Client: The target is a bacterial GNAT family N-acetyltransferase: METTIRQVKKEDVWEIRHKVMWADQPFDYIKLKDDDLGVHYGLFEGFTLISVISIFITNGECQFRKFATLQQEQGRGYGSKLLNYVIKEVQNNSVKKIWCNARKNKVSFYKKFGLIETNTSFIKDGKDYVIMEKYL

The starting nanobody is: EVQLVESGGGVVQPGGSLRLSCAASGSDFSRSILAWYRQAPGKQRELVALIDSDGDTESADSVKGRFTISRVNAKDTVYLQMNSLRPEDTALYYCYMAVRRGLNIVEYWGQGTLVTVSS

Consultant: All structures and binding effects discussed here are computed predictions rather than measurements.

Client: What happens to binding when the binder carries Asp54 to Ile and Ile105 to Met? Asp54, in CDR2, forms a salt bridge with target Lys10, near the acidic Glu11 and Asp36. Ile105, in CDR3, rests against target Leu37, Phe56 and Ile57, sharing a backbone hydrogen bond with Ile57.

Consultant: Binding probably deteriorates sharply. Ile54 has no stable contact. Met105 keeps the backbone bond and target Leu37 but trades packing against Phe56 and Ile57 for Thr58, while binder Leu50 settles against target Lys33. Either the lost salt bridge or the altered packing could be responsible. The starting design remains our template.

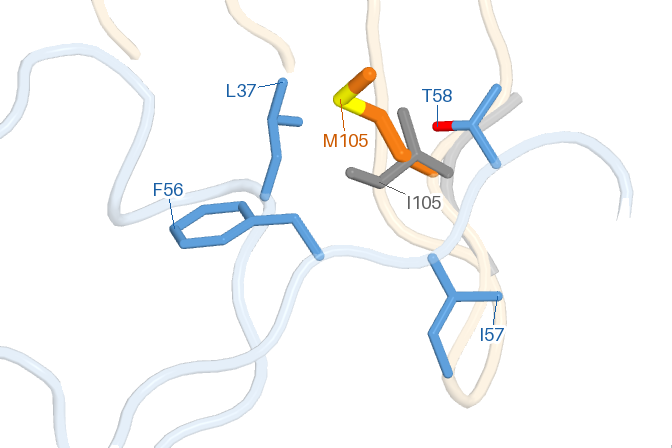
Ile105 to Met beside target Leu37, Phe56, Ile57 and Thr58, with the old side chain gray, the new one orange and target residues blue. Throughout, dashed lines are the polar contacts of just the one model drawn; a bond that most other predictions lack is treated as absent in the text.

Client: What would you expect from Leu50 to Asp with Leu103 to Ile? Leu50, in CDR2, grazes target Lys33, and Leu103, in CDR3, lies against target Val39, Ile57 and Asn93.

Consultant: Probably no real difference, so the template stays. Both new residues keep the old contacts, suggesting that position 103 accepts a similarly sized hydrophobic side chain.

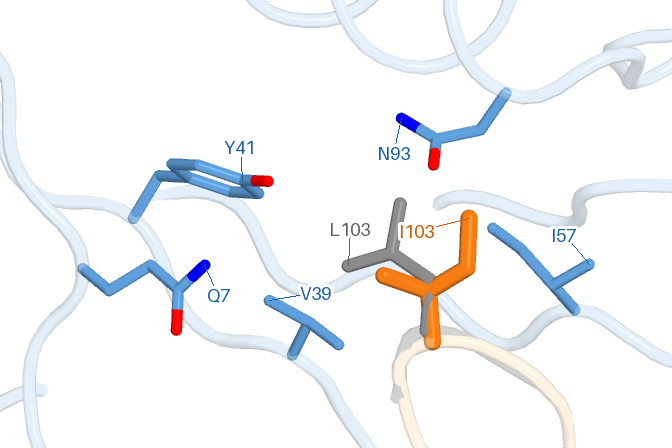
Leu103 to Ile near target Val39, Ile57 and Asn93.

Client: Should a candidate with Arg100 to Phe and Leu103 to Gln keep, gain or lose binding? Arg100, in CDR3, lies along target Leu37, Gly38 and Val39 and hydrogen-bonds to the Gly38 backbone. Leu103 covers the adjoining Val39 patch.

Consultant: It is likely to lose a great deal and is dropped. It has no reliable predicted placement, so its contacts are unknown. Phenylalanine cannot make arginine's side-chain hydrogen bond, and glutamine brings polarity to a largely hydrophobic patch. Either may matter.

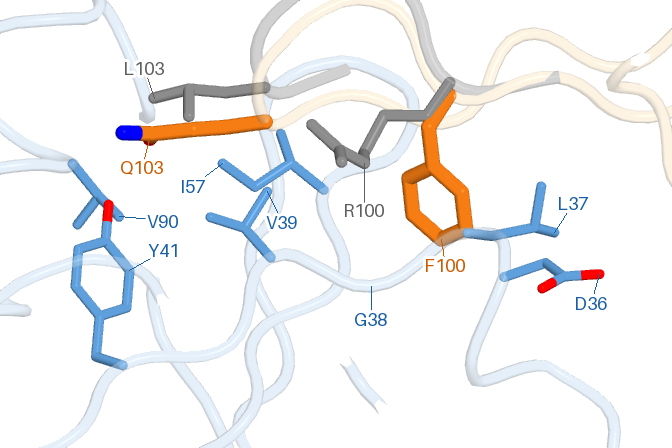
Arg100 to Phe and Leu103 to Gln, laid onto the template's pose near target Leu37, Gly38, Val39 and Ile57.

Client: If Ala98 to Pro and Ile105 to Gly were the only differences from the template, would binding remain the same? Both CDR3 residues touch target Leu37, and Ile105 also meets Phe56 and Ile57.

Consultant: No, it is predicted to fall steeply, with no dependable bound arrangement, so neither is kept. Glycine removes a hydrophobic side chain and loosens the backbone, while proline may distort the loop's base. Their effects cannot be separated.

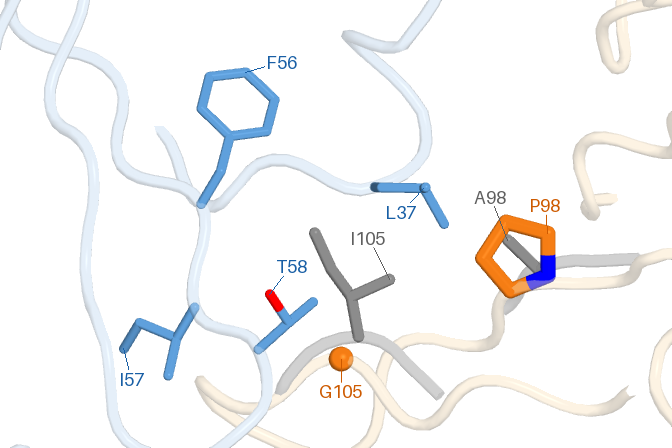
Ala98 to Pro and Ile105 to Gly near target Leu37, Phe56 and Ile57.

Client: Good or bad for binding: Asp52 to Asn? This CDR2 aspartate sits close to target Asp36, another negative charge.

Consultant: Good, by prediction. Asn52 hydrogen-bonds to the backbone of target Lys33, and binder Ser53 gains a hydrogen bond to target Lys10. The neutral amide probably relieves repulsion while supplying a donor of similar size. This candidate becomes the template.

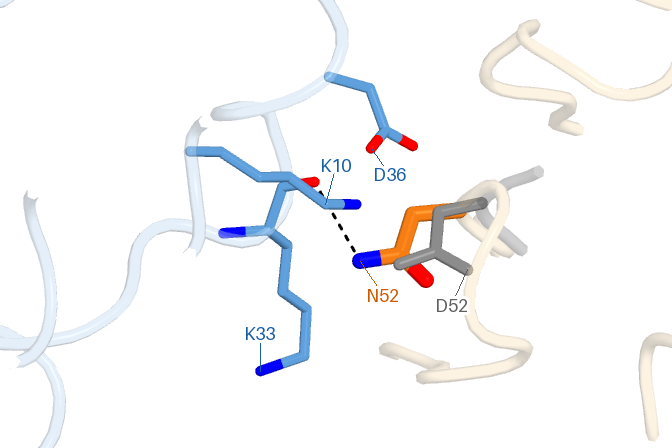
Asp52 to Asn among target Lys10, Lys33 and Asp36.

Client: What happens with Asn104 to Ile? This CDR3 asparagine only brushes target Ile57.

Consultant: Binding probably stays level. Ile104 sits more fully against target Ile57, but that added contact brings no evident benefit, and the template keeps Asn104.

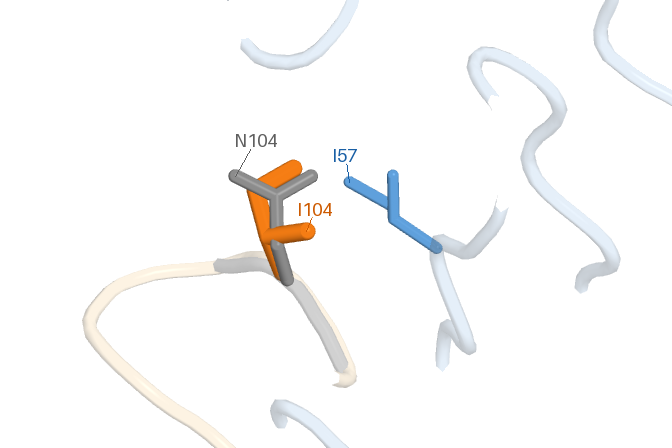
Asn104 to Ile beside target Ile57.

Client: What would Ile33 to Val do to binding strength, if anything? The binder's Ile33, in CDR1, contacts target Asp34, Asp36 and Leu37.

Consultant: Probably nothing. The shorter valine loses Asp34 but retains Asp36 and Leu37, so isoleucine's extra carbon seems to contribute little. The template is unchanged.

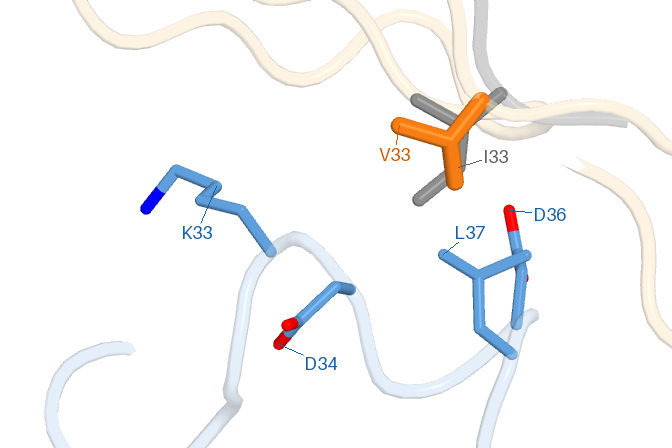
Ile33 to Val near target Asp34, Asp36 and Leu37.

Client: Is Asp56 to Trp expected to keep, gain or lose binding? Asp56, in CDR2, makes a salt bridge with target Lys31.

Consultant: Likely to keep it. Trp56 gives up that bridge and leans on target Lys33. Binder Glu58 switches from packing against that lysine to a salt bridge with it, and binder Ile33 loses target Asp36. Gains and losses may cancel, and Asp56 stays.

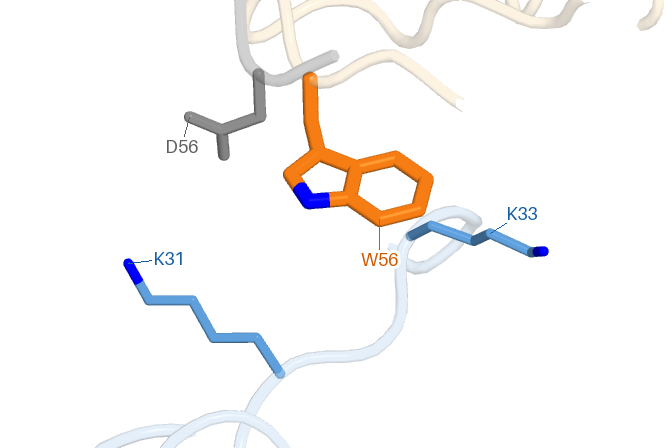
Asp56 to Trp beside target Lys31 and Lys33.

Client: If Thr57 to Arg were the only difference, would binding remain the same? This CDR2 threonine scarcely reaches target Lys33.

Consultant: Yes, it is predicted to stay about the same. Arginine makes equally little contact, which probably explains why its charge goes unfelt. It is not carried forward.

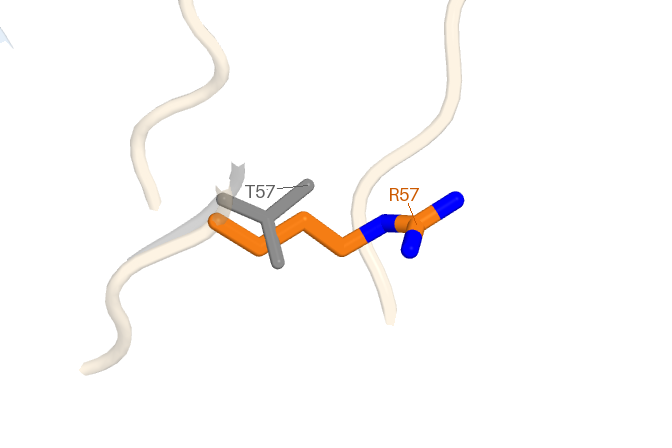
Thr57 to Arg, with no target residue close enough to draw.

Client: Good or bad: Arg100 to Glu with Ile105 to Thr? Arg100 spans target Leu37 to Val39, bonding to the Gly38 backbone, and Ile105 covers target Leu37, Phe56 and Ile57.

Consultant: Very bad for predicted binding, so the template stands. No trustworthy placement emerges. Glutamate reverses the charge and cannot donate arginine's hydrogen bond, while threonine offers less hydrophobic surface. Both are plausible causes.

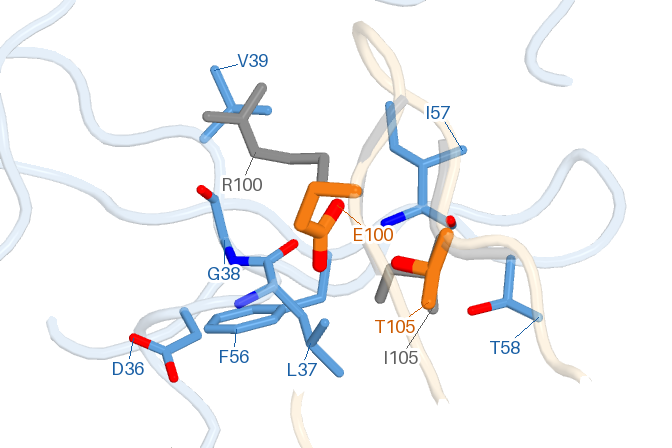
Arg100 to Glu and Ile105 to Thr, laid onto the template's pose near target Leu37, Gly38, Phe56 and Ile57.

Client: What happens when the binder carries Asp56 to Gly and Ile105 to Pro? Asp56 pairs with target Lys31, and Ile105 combines its hydrophobic contacts with the backbone bond to target Ile57.

Consultant: Binding probably deteriorates, and neither is adopted. Pro105 still touches target Ile57 but loses Leu37, Phe56 and the backbone bond, consistent with proline lacking an amide hydrogen. Gly56 only skims target Lys33, and binder Glu58 stops packing there. Since tryptophan at 56 is tolerated without the salt bridge, proline is the likelier cause, though it is not isolated.

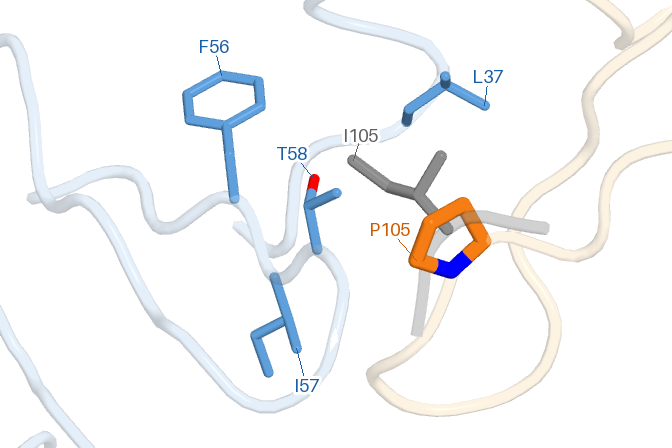
Ile105 to Pro near target Leu37, Phe56 and Ile57.

Client: What would you expect from Ile33 to Tyr with Thr57 to Ile? Binder Ile33 meets target Asp34, Asp36 and Leu37, while Thr57 is at the fringe of target Lys33.

Consultant: Probably stronger binding, and both enter the template. Tyr33 lies against target Lys33, Asp34 and Leu37. Binder Leu50 replaces Glu58 against that lysine, and Ser53 loses its bond to target Lys10. The binder's new Ile57 remains peripheral, so tyrosine's broad ring is the more plausible contributor, although neither change appears alone.

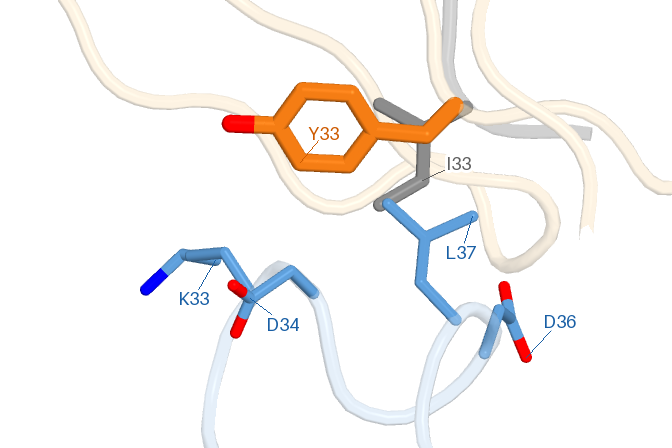
Ile33 to Tyr among target Lys33, Asp34, Asp36 and Leu37.

Client: Would Val99 to Phe with Arg100 to Phe keep, gain or lose binding? Val99, in CDR3, lightly touches target Leu37, and Arg100 holds the stretch around target Gly38.

Consultant: It is likely to lose heavily and is set aside, with no convincing bound structure. Adjacent bulky rings may disrupt the loop, and arginine's hydrogen bond is unavailable. This fits the other losses involving Arg100, though each includes a second change.

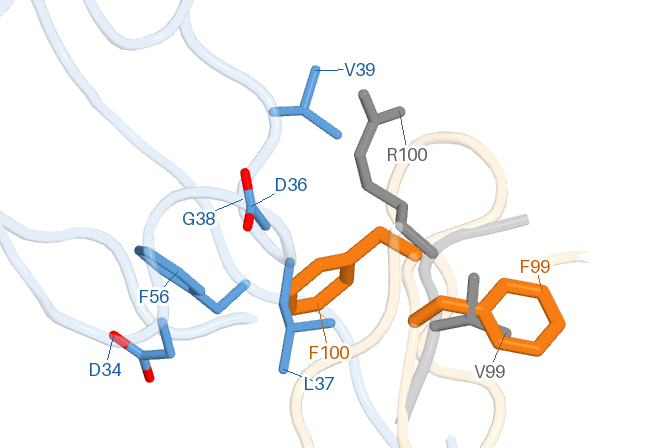
Val99 to Phe and Arg100 to Phe, laid onto the template's pose near target Leu37, Gly38 and Val39.

Client: With only Leu50 to Tyr and Asp56 to Leu, would binding remain the same? Both template residues now rest against target Lys33, and Asp56 also pairs with Lys31.

Consultant: No, it would probably decrease, so both are left out. The new residues still contact Lys33, but the salt bridge is gone. That loss is tolerated with tryptophan in an earlier template, so the contacts do not fully explain this result.

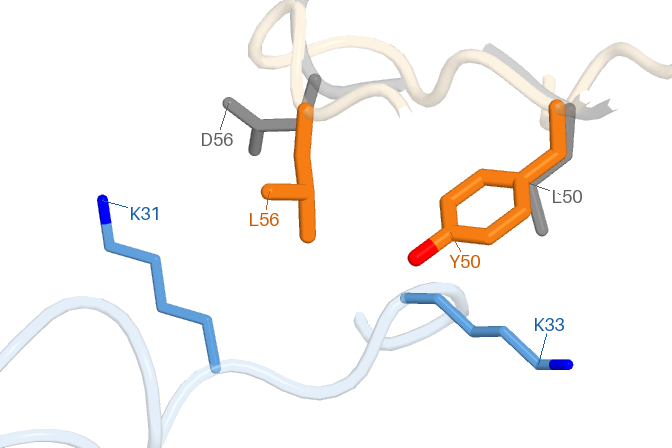
Leu50 to Tyr and Asp56 to Leu beside target Lys31 and Lys33.

Client: Good or bad: Ser53 to Gly with Leu103 to Met? Ser53, in CDR2, hydrogen-bonds to target Asp36 through backbone and side chain. Leu103 contacts target Val39, Ile57 and Asn93.

Consultant: Good, according to the predictions, and both are kept. Gly53 loses those bonds and hardly meets Asp36, while Met103 keeps leucine's partners. Flexible methionine might fit better, or glycine might relax the loop, but the contacts alone do not explain the gain.

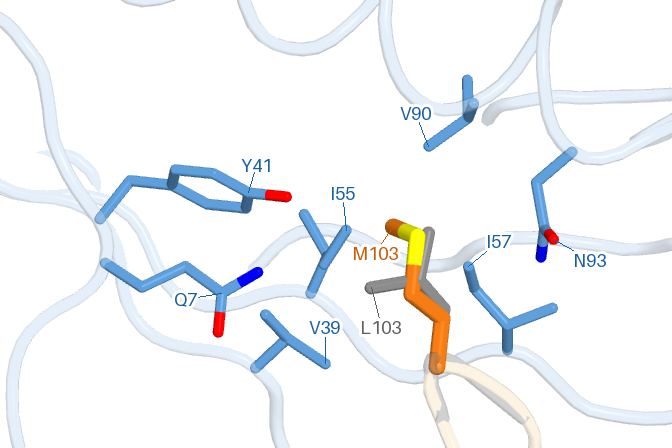
Leu103 to Met near target Val39, Ile57 and Asn93.

Client: Which design is best overall?

Consultant: That candidate, with predicted binding far better than the start. It carries Ile33 to Tyr, Asp52 to Asn, Ser53 to Gly, Thr57 to Ile and Leu103 to Met, and its interface is modelled with confidence: EVQLVESGGGVVQPGGSLRLSCAASGSDFSRSYLAWYRQAPGKQRELVALINGDGDIESADSVKGRFTISRVNAKDTVYLQMNSLRPEDTALYYCYMAVRRGMNIVEYWGQGTLVTVSS

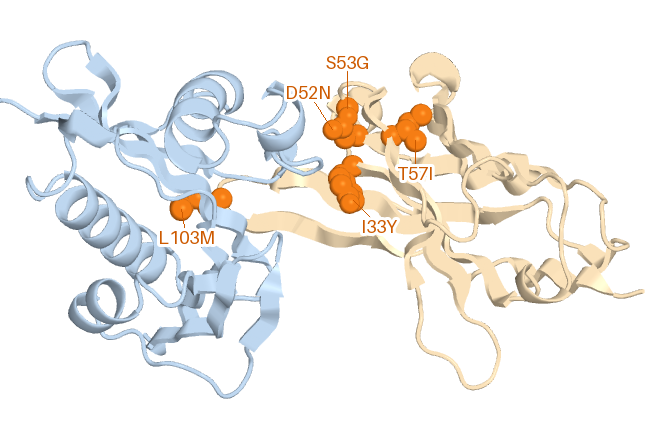
The final complex, with the target pale blue, the binder pale orange and side chains that differ from the start as orange spheres.

Client: What does this target want from a binder?

Consultant: The predictions favor a CDR3 that covers target Leu37, Val39, Phe56 and Ile57. That means small Ala98, Arg100 bonding to the target's Gly38 backbone, a hydrophobic residue such as methionine at 103, and Ile105 with its backbone bond to target Ile57.

Against the target's charged stretch from Lys31 to Asp36, they favor neutral Asn52, the only gain traced to a single change. Tyr33 and Gly53 each belong to a favorable pair. Leu50 is worth retaining, as are Asp54 and Asp56 facing target Lys10 and Lys31, although 56 also accepts tryptophan. Binder positions 57 and 104 appear permissive.

They argue against a negative charge at 52 and against replacing Arg100 or Ile105, with the caution that the evidence for those two comes entirely from paired changes.